# Designing a minibinder for a TIR domain-containing protein

The target is a TIR domain-containing protein from Microbacteriaceae.

Target sequence: MTKHIFLSFVEEDLALVRLFRGQAKNKKSALEFDDYSVKEPYNSTNATYIRSQISAKIRAASVTIVLIGDDTHKSEWVEWEIAKSVELGNKVIGVRLKAGVITPAALTNVRARVIGWDIDAIVLAIG

Starting binder sequence: DSDIYAARDQLLDAIEENPDGTDERIFEIAKRVYKALKASESASDEQRDRLYRLLQELIEAIRNQ

In silico complex, binder last:
Amino acid sequence: MTKHIFLSFVEEDLALVRLFRGQAKNKKSALEFDDYSVKEPYNSTNATYIRSQISAKIRAASVTIVLIGDDTHKSEWVEWEIAKSVELGNKVIGVRLKAGVITPAALTNVRARVIGWDIDAIVLAIG
Amino acid sequence: DSDIYAARDQLLDAIEENPDGTDERIFEIAKRVYKALKASESASDEQRDRLYRLLQELIEAIRNQ
Repeated sequence: MTKHIFLSFVEEDLALVRLFRGQAKNKKSALEFDDYSVKEPYNSTNATYIRSQISAKIRAASVTIVLIGDDTHKSEWVEWEIAKSVELGNKVIGVRLKAGVITPAALTNVRARVIGWDIDAIVLAIG
Repeated sequence: DSDIYAARDQLLDAIEENPDGTDERIFEIAKRVYKALKASESASDEQRDRLYRLLQELIEAIRNQ
């Protein structure tokens, strides 16, 4: 059964995120992803509009996957996206893009599972 | 050498153009290469050229499946 995924990540990780999405499509996994969102700084004058657009994408998804790189734990957008995902009823998991990453506190606070980069394991974890 | 990031993106394009699946070992190598690209900012030109050639080999491997 196809699962609609909202991906939460920092722009510094975009190349790895593209590889992750490509691998999932090439394995013909049940994971289906929306298009990327362009984000301005968290406190910009456009932030209210950007939040409404991100909220719509989260609402259209059933699962939020946070792709965790070196800087993900510092991102206010990722923190907000995790909180919004829980509010809107998505299942939330973290996926480590590499060894040694710091798990965002927002994931720990909602007791989200955090697993490694393994497409088959991710599909099983999201059910 | 300025083309290494273009090759990175071309590898992703090649993956997306081959929907019948890519050998899993190619993805494992690509993960390592992509992670090494960030570290390569301080690497020698010779080391970056090796990464570029590896990216080209991965692209060719996908095309020949």

All structures and binding outcomes here are computer predictions, judged by a model's score for the interface, and none is measured.

## L12E/E16V

Q: How does L12E/E16V, in the binder's first helix, compare with the incumbent, the best design so far?

A: It is inferior by the score, and the model cannot place it reliably. Binder Leu12 rests against target Arg18 and Leu19, while binder Glu16 has no stable contact. Putting a charge beside the target's leucine may be costly, but the two replacements cannot be separated.

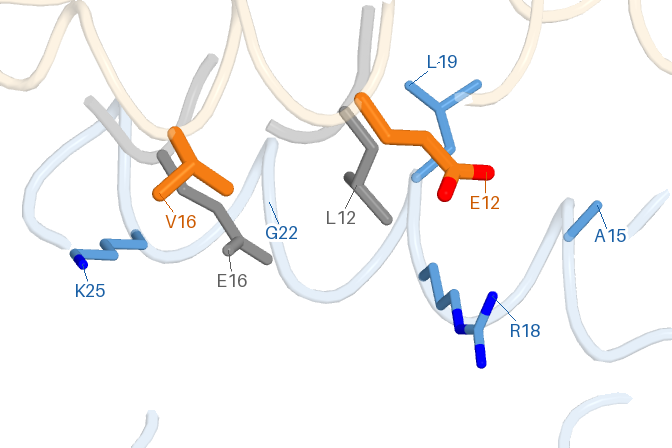
L12E/E16V near target Ala15, Arg18 and Leu19, with old side chains gray, new ones orange and target residues blue. The close-ups each come from a single predicted structure, whose polar contacts are dashed; the text counts only contacts that most of the models share.

## K31Y

Q: What happens with K31Y, in the second helix?

A: This variant is inferior by the score, with no dependable binding pose. Binder Lys31 lies against target Leu19 and Trp117. A rigid aromatic ring may fit less easily there than a flexible, positively charged chain.

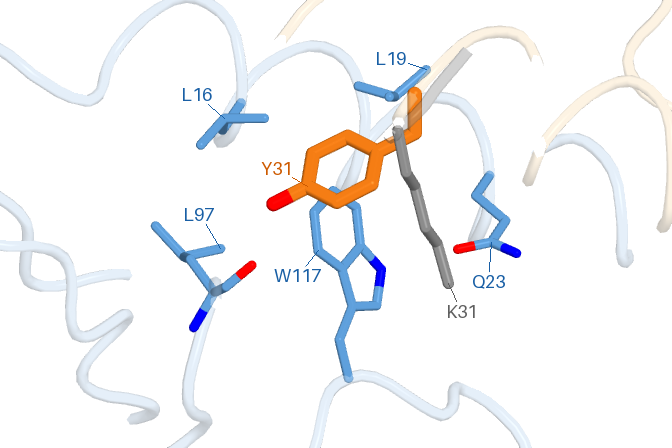
K31Y laid onto the earlier design's pose, near target Leu19 and Trp117.

## K31R

Q: How does K31R fare at the same position?

A: It is level with the incumbent by the score. Binder Arg31 touches target Leu19 and Trp117 just as lysine does, suggesting that either long, basic side chain serves. The starting design stays.

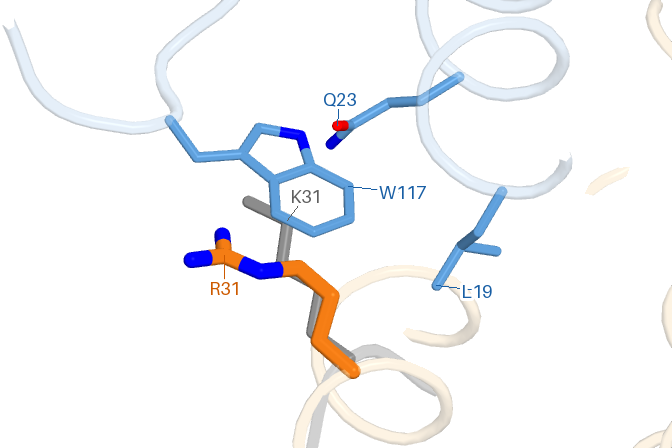
K31R beside target Leu19, Gln23 and Trp117.

## P19A/K31R

Q: What if K31R comes with P19A, in the loop between the first two helices?

A: The score again shows a tie. Binder Pro19 only grazes target Asn26, whereas Ala19 forms a backbone-to-backbone hydrogen bond with it and touches target Lys25. Binder Arg31 keeps the lysine's contacts. The added loop contacts bring no predicted advantage, and the pair is set aside.

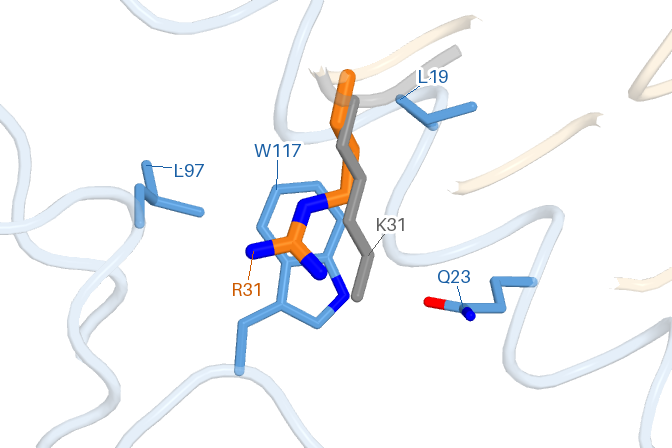
K31R from this pair, beside target Leu19, Gln23 and Trp117.

## I15E/K31D

Q: What comes of I15E/K31D, one replacement in each of those helices?

A: The variant is far inferior by the score, and its placement is uncertain. In the incumbent, binder Ile15 covers target Gly22, and binder Lys31 meets target Leu19 and Trp117. Acids probably suit these largely nonpolar surfaces poorly, though either replacement could be responsible.

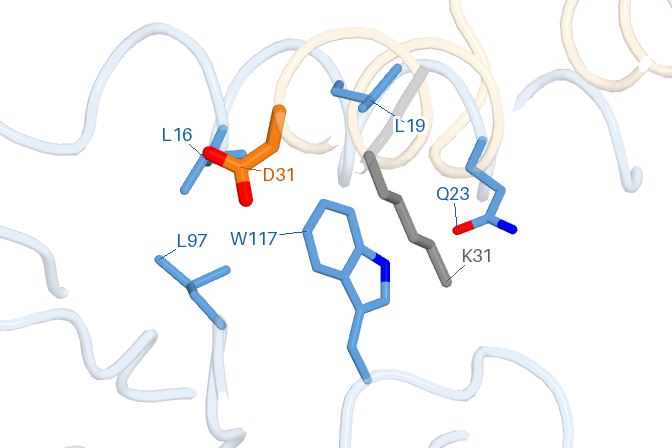
K31D laid onto the earlier design's pose, near target Leu19 and Trp117.

## F27V/K35R

Q: Where does F27V/K35R, in the second helix, stand?

A: By the score it is far inferior, with no trustworthy pose. Binder Phe27 spreads over target Leu19, Gly22, Gln23 and Asn26, and binder Lys35 hydrogen-bonds to the backbone of target Leu97. Glycine leaves room that a ring can fill and valine probably cannot, but a contribution from K35R remains possible.

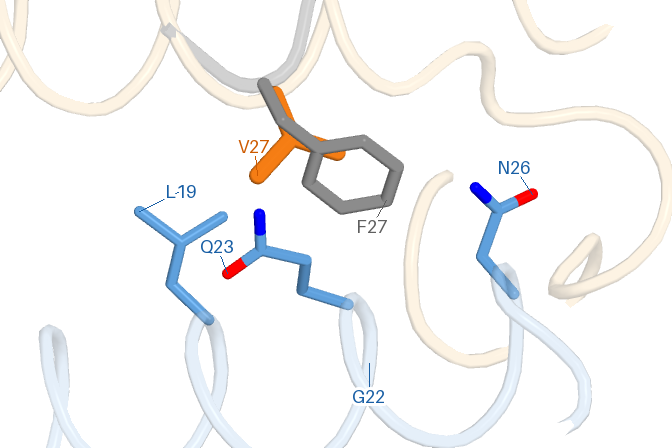
F27V beside target Leu19, Gly22, Gln23 and Asn26.

## Y34W

Q: What does Y34W do in the second helix?

A: It is comparable by the score and is not kept. Binder Tyr34 contacts target Ala15, Leu16 and Leu19, while Trp34 retains only the first two. This hydrophobic patch seems to tolerate a larger ring without rewarding it.

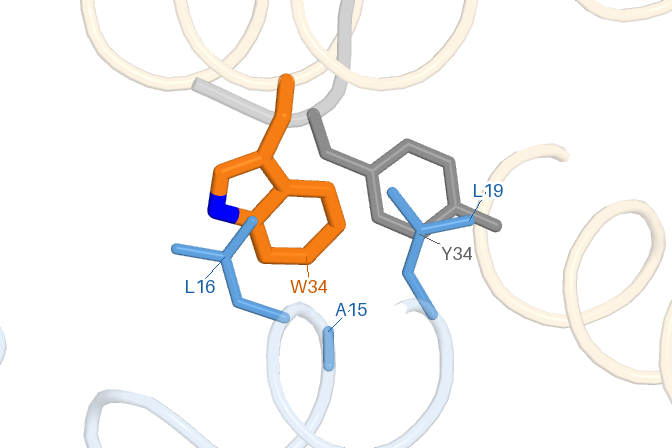
Y34W beside target Ala15, Leu16 and Leu19.

## A39Y

Q: What about A39Y, farther along that helix?

A: It is far superior by the score and becomes the incumbent. Binder Ala39 has no lasting contact, but Tyr39 reaches target Lys98, whose long carbon chain offers a surface for a ring.

Binder Lys38, paired with target Asp70 at the start, now forms a salt bridge with target Asp13 and a hydrogen bond to the backbone of target Glu12. Binder Glu24 gains contact with target Lys27, and binder Tyr34 loses target Leu16. The benefit may come from both the ring and this rearrangement.

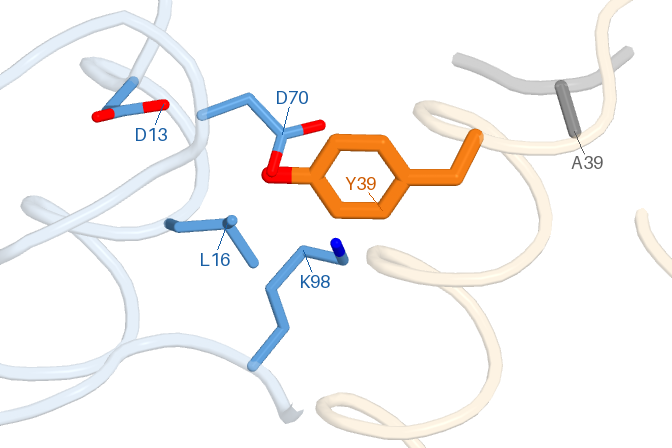
A39Y near target Asp13, Leu16, Asp70 and Lys98.

## D20E

Q: How does the loop replacement D20E compare?

A: Superior by the score, it joins A39Y in the incumbent. Binder residue 20 touches target Lys28 both before and after, keeping its negative charge while gaining a carbon. Binder Pro19 picks up target Lys25, binder Ile15 leaves target Gly22, and binder Glu24 loses target Gln23 and Lys27. The loop may settle differently, but these contacts do not clearly explain the gain.

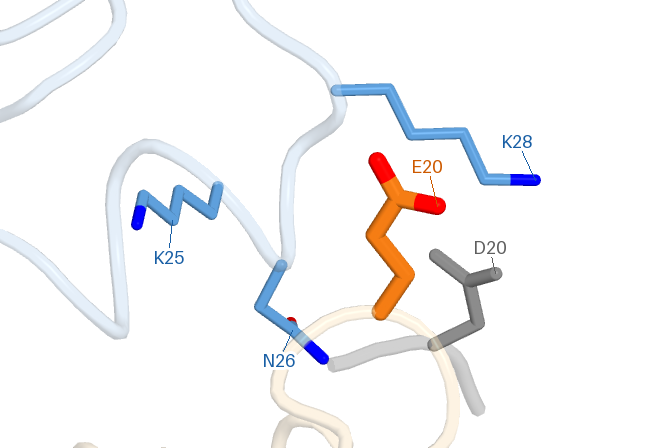
D20E near target Lys25, Asn26 and Lys28.

## K38E

Q: What follows from K38E, in the second helix?

A: The result is far inferior by the score. Binder Lys38's bonds to target Asp13 and the Glu12 backbone disappear, and Glu38 merely brushes target Lys98. Binder Lys35 also loses target Leu97 and Trp117, and binder Tyr39 loses target Lys98. Repulsion from the target's acidic loop probably unsettles this whole end of the interface.

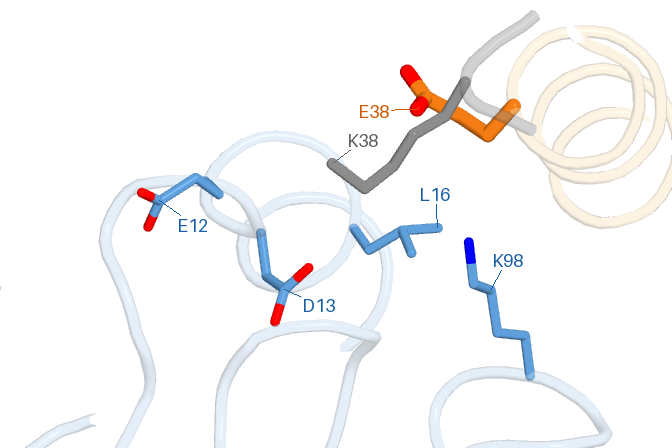
K38E near target Glu12, Asp13, Leu16 and Lys98.

## P19A

Q: How does P19A fare alone, on the present incumbent?

A: It is far inferior by the score. Binder Pro19 now sits against target Gly22 and Lys25 and hydrogen-bonds through its backbone to target Asn26. Alanine keeps only a backbone bond to Asn26, and binder Tyr34 loses target Ala15.

Earlier, alongside K31R, the same replacement made no difference, but proline then had little contact to lose. Its value seems to depend on how the loop sits.

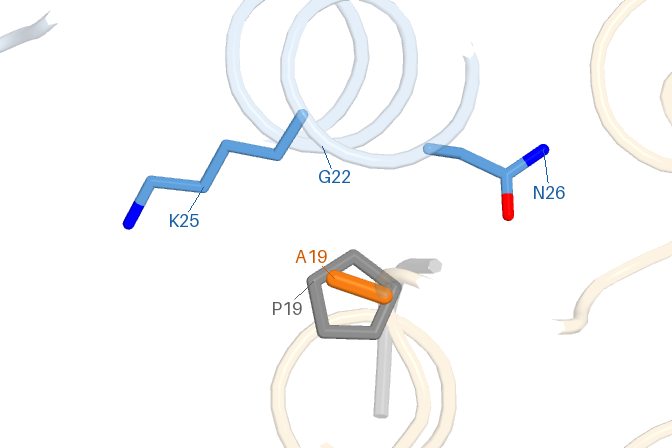
P19A beside target Gly22, Lys25 and Asn26.

## K31R/Y34L

Q: What is the effect of K31R/Y34L, a helical turn apart?

A: The pair is superior by the score, and both replacements are carried forward. Binder Leu34 nestles against target Leu16 and Leu19, where Tyr34 had been touching only target Ala15. Binder Arg31 keeps lysine's contact with target Trp117 and the hydrogen bond to its backbone, but gives up target Leu19.

A snug fit among leucines is a plausible cause. However, K31R was neutral only on an earlier design and Y34L is not tried alone, so the credit stays with the pair.

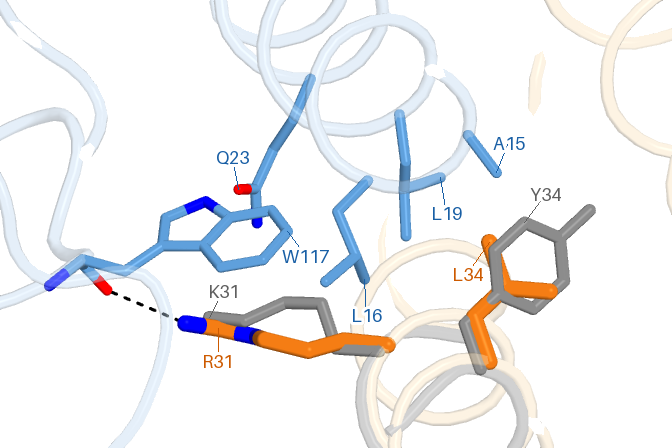
K31R/Y34L near target Ala15, Leu16, Leu19 and Trp117.

## R8Q

Q: Does R8Q, in the first helix, alter the prediction?

A: By the score it is equivalent, so the incumbent stands. Binder Gln8 touches target Ala15 as arginine does, and binder Asp9 gains a salt bridge with target Arg18. A positive charge appears unnecessary at binder position 8.

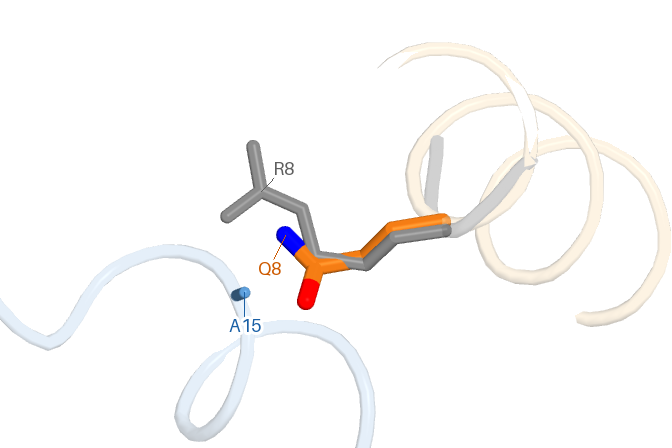
R8Q beside target Ala15.

## F27W

Q: How does F27W compare, in the second helix?

A: It is inferior by the score. Binder Trp27 meets the same target residues as phenylalanine: Leu19, Gly22, Gln23 and Asn26. Around it, binder Pro19 loses target Gly22 and Lys25, and binder Glu28 loses its hydrogen bond to target Gln23. Binder Ile15, Glu20 and Thr22 gain contacts with target Gly22, Lys28 and Asn26, respectively. The bulkier ring may nudge the loop out of a better arrangement.

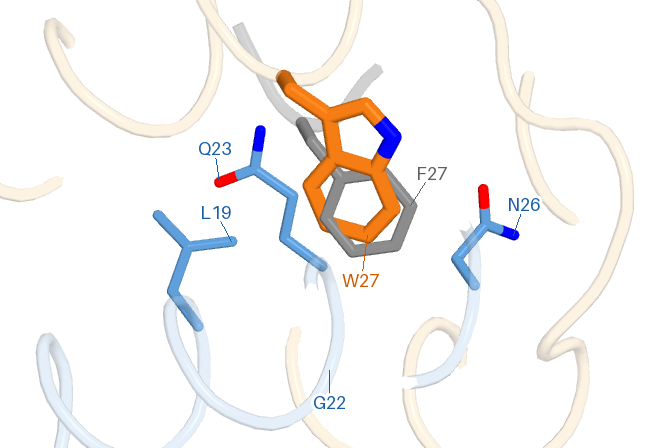
F27W beside target Leu19, Gly22, Gln23 and Asn26.

## T22V

Q: What does T22V do in the loop?

A: The variant ties by the score and is not adopted. Binder residue 22 hydrogen-bonds to target Asn26 through its backbone, which valine can do too, so threonine's hydroxyl seems dispensable. Binder Glu20 also regains contact with target Lys28.

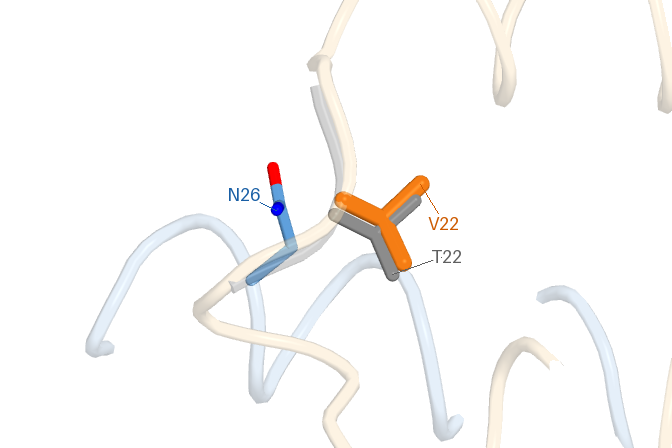
T22V beside target Asn26.

## D9E

Q: And D9E, in the first helix?

A: The score puts it on a par with the incumbent, which stays. Binder Asp9 hardly reaches target Arg18, while the longer Glu9 forms a salt bridge with it. Binder Pro19 loses all its contacts, as binder Ile15, Glu20 and Gly21 gain target Gly22, Lys28 and Asn26, respectively. These shifts may cancel, or another acid may add little where binder Asp13 and Glu16 already engage the arginine.

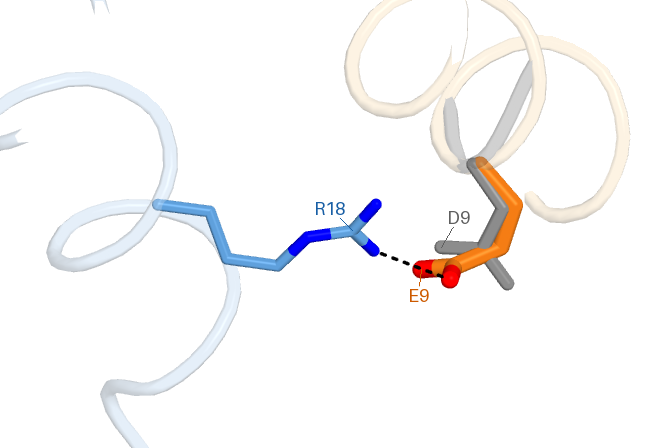
D9E beside target Arg18.

## D9W/E16Y

Q: How does D9W/E16Y fare in that same helix?

A: It is far inferior by the score, and no reliable pose emerges. In the incumbent, binder Glu16 forms a salt bridge with target Arg18, and binder Asp9 lies at the edge of contact with it. Lost charge pairing or added bulk could explain the drop, and neither replacement is isolated.

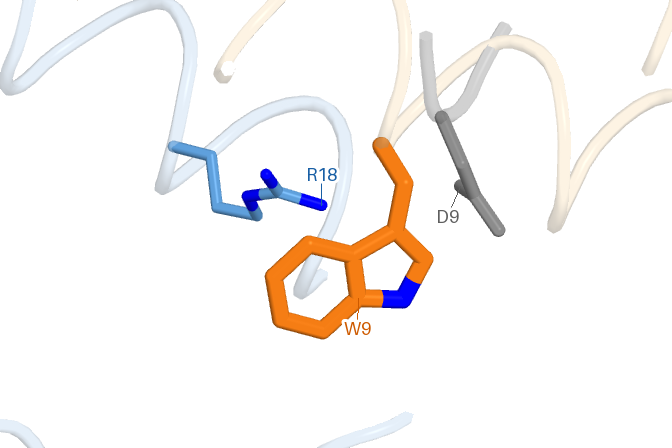
D9W laid onto the earlier design's pose, near target Arg18.

## E28I

Q: What happens with E28I, in the second helix?

A: It is about equal by the score and is not retained. Binder Glu28 hydrogen-bonds to target Gln23, while Ile28 finds no consistent partner. That bond apparently contributes little to predicted binding.

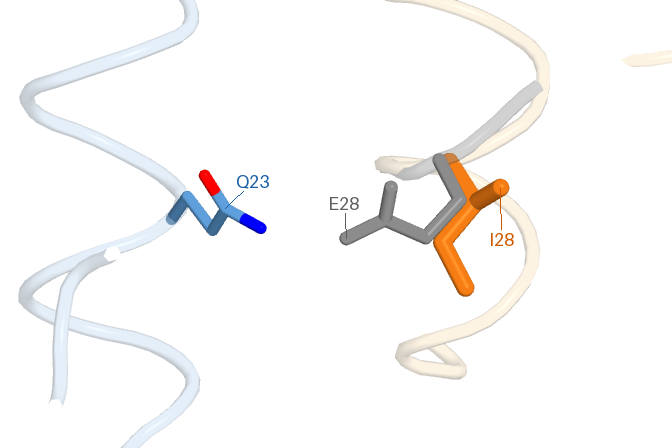
E28I beside target Gln23.

## What this target wants from a binder

The best design carries D20E/K31R/Y34L/A39Y. It is far superior to the start by the score, and its interface is predicted with confidence.

Final binder sequence: DSDIYAARDQLLDAIEENPEGTDERIFEIARRVLKALKYSESASDEQRDRLYRLLQELIEAIRNQ

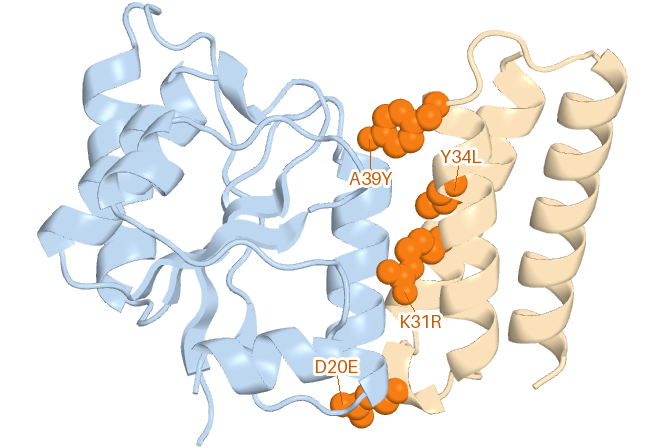
The whole final complex, with the target pale blue, the binder pale orange and side chains that differ from the start as orange spheres.

The predictions favor a hydrophobic center around target Leu16 and Leu19, supplied by binder Leu12, Phe27, Ala30 and Leu34. Phenylalanine is the best fit tried at binder position 27, over target Gly22. Binder position 31 suits lysine or arginine against target Trp117, with Arg31 and Leu34 favored together.

At one end, the predictions favor binder Tyr39 against target Leu16 and Lys98, and a positive Lys38 facing target Glu12 and Asp13. At the other, they favor binder Pro19 against target Gly22 and Lys25, with loop backbone bonds to target Asn26. Glutamate is preferred to aspartate at binder position 20, although it has no persistent contact in the final model. Binder Asp13 and Glu16 supply the negative charge for target Arg18, while binder positions 8, 22 and 28 tolerate the replacements tried.

The single replacements to avoid, by these predictions, are K38E, K31Y, F27W and, once the loop lies against the target, P19A. Paired variants also caution against putting acids on nonpolar contacts, shrinking binder Phe27, or exchanging the acids near target Arg18 for large rings.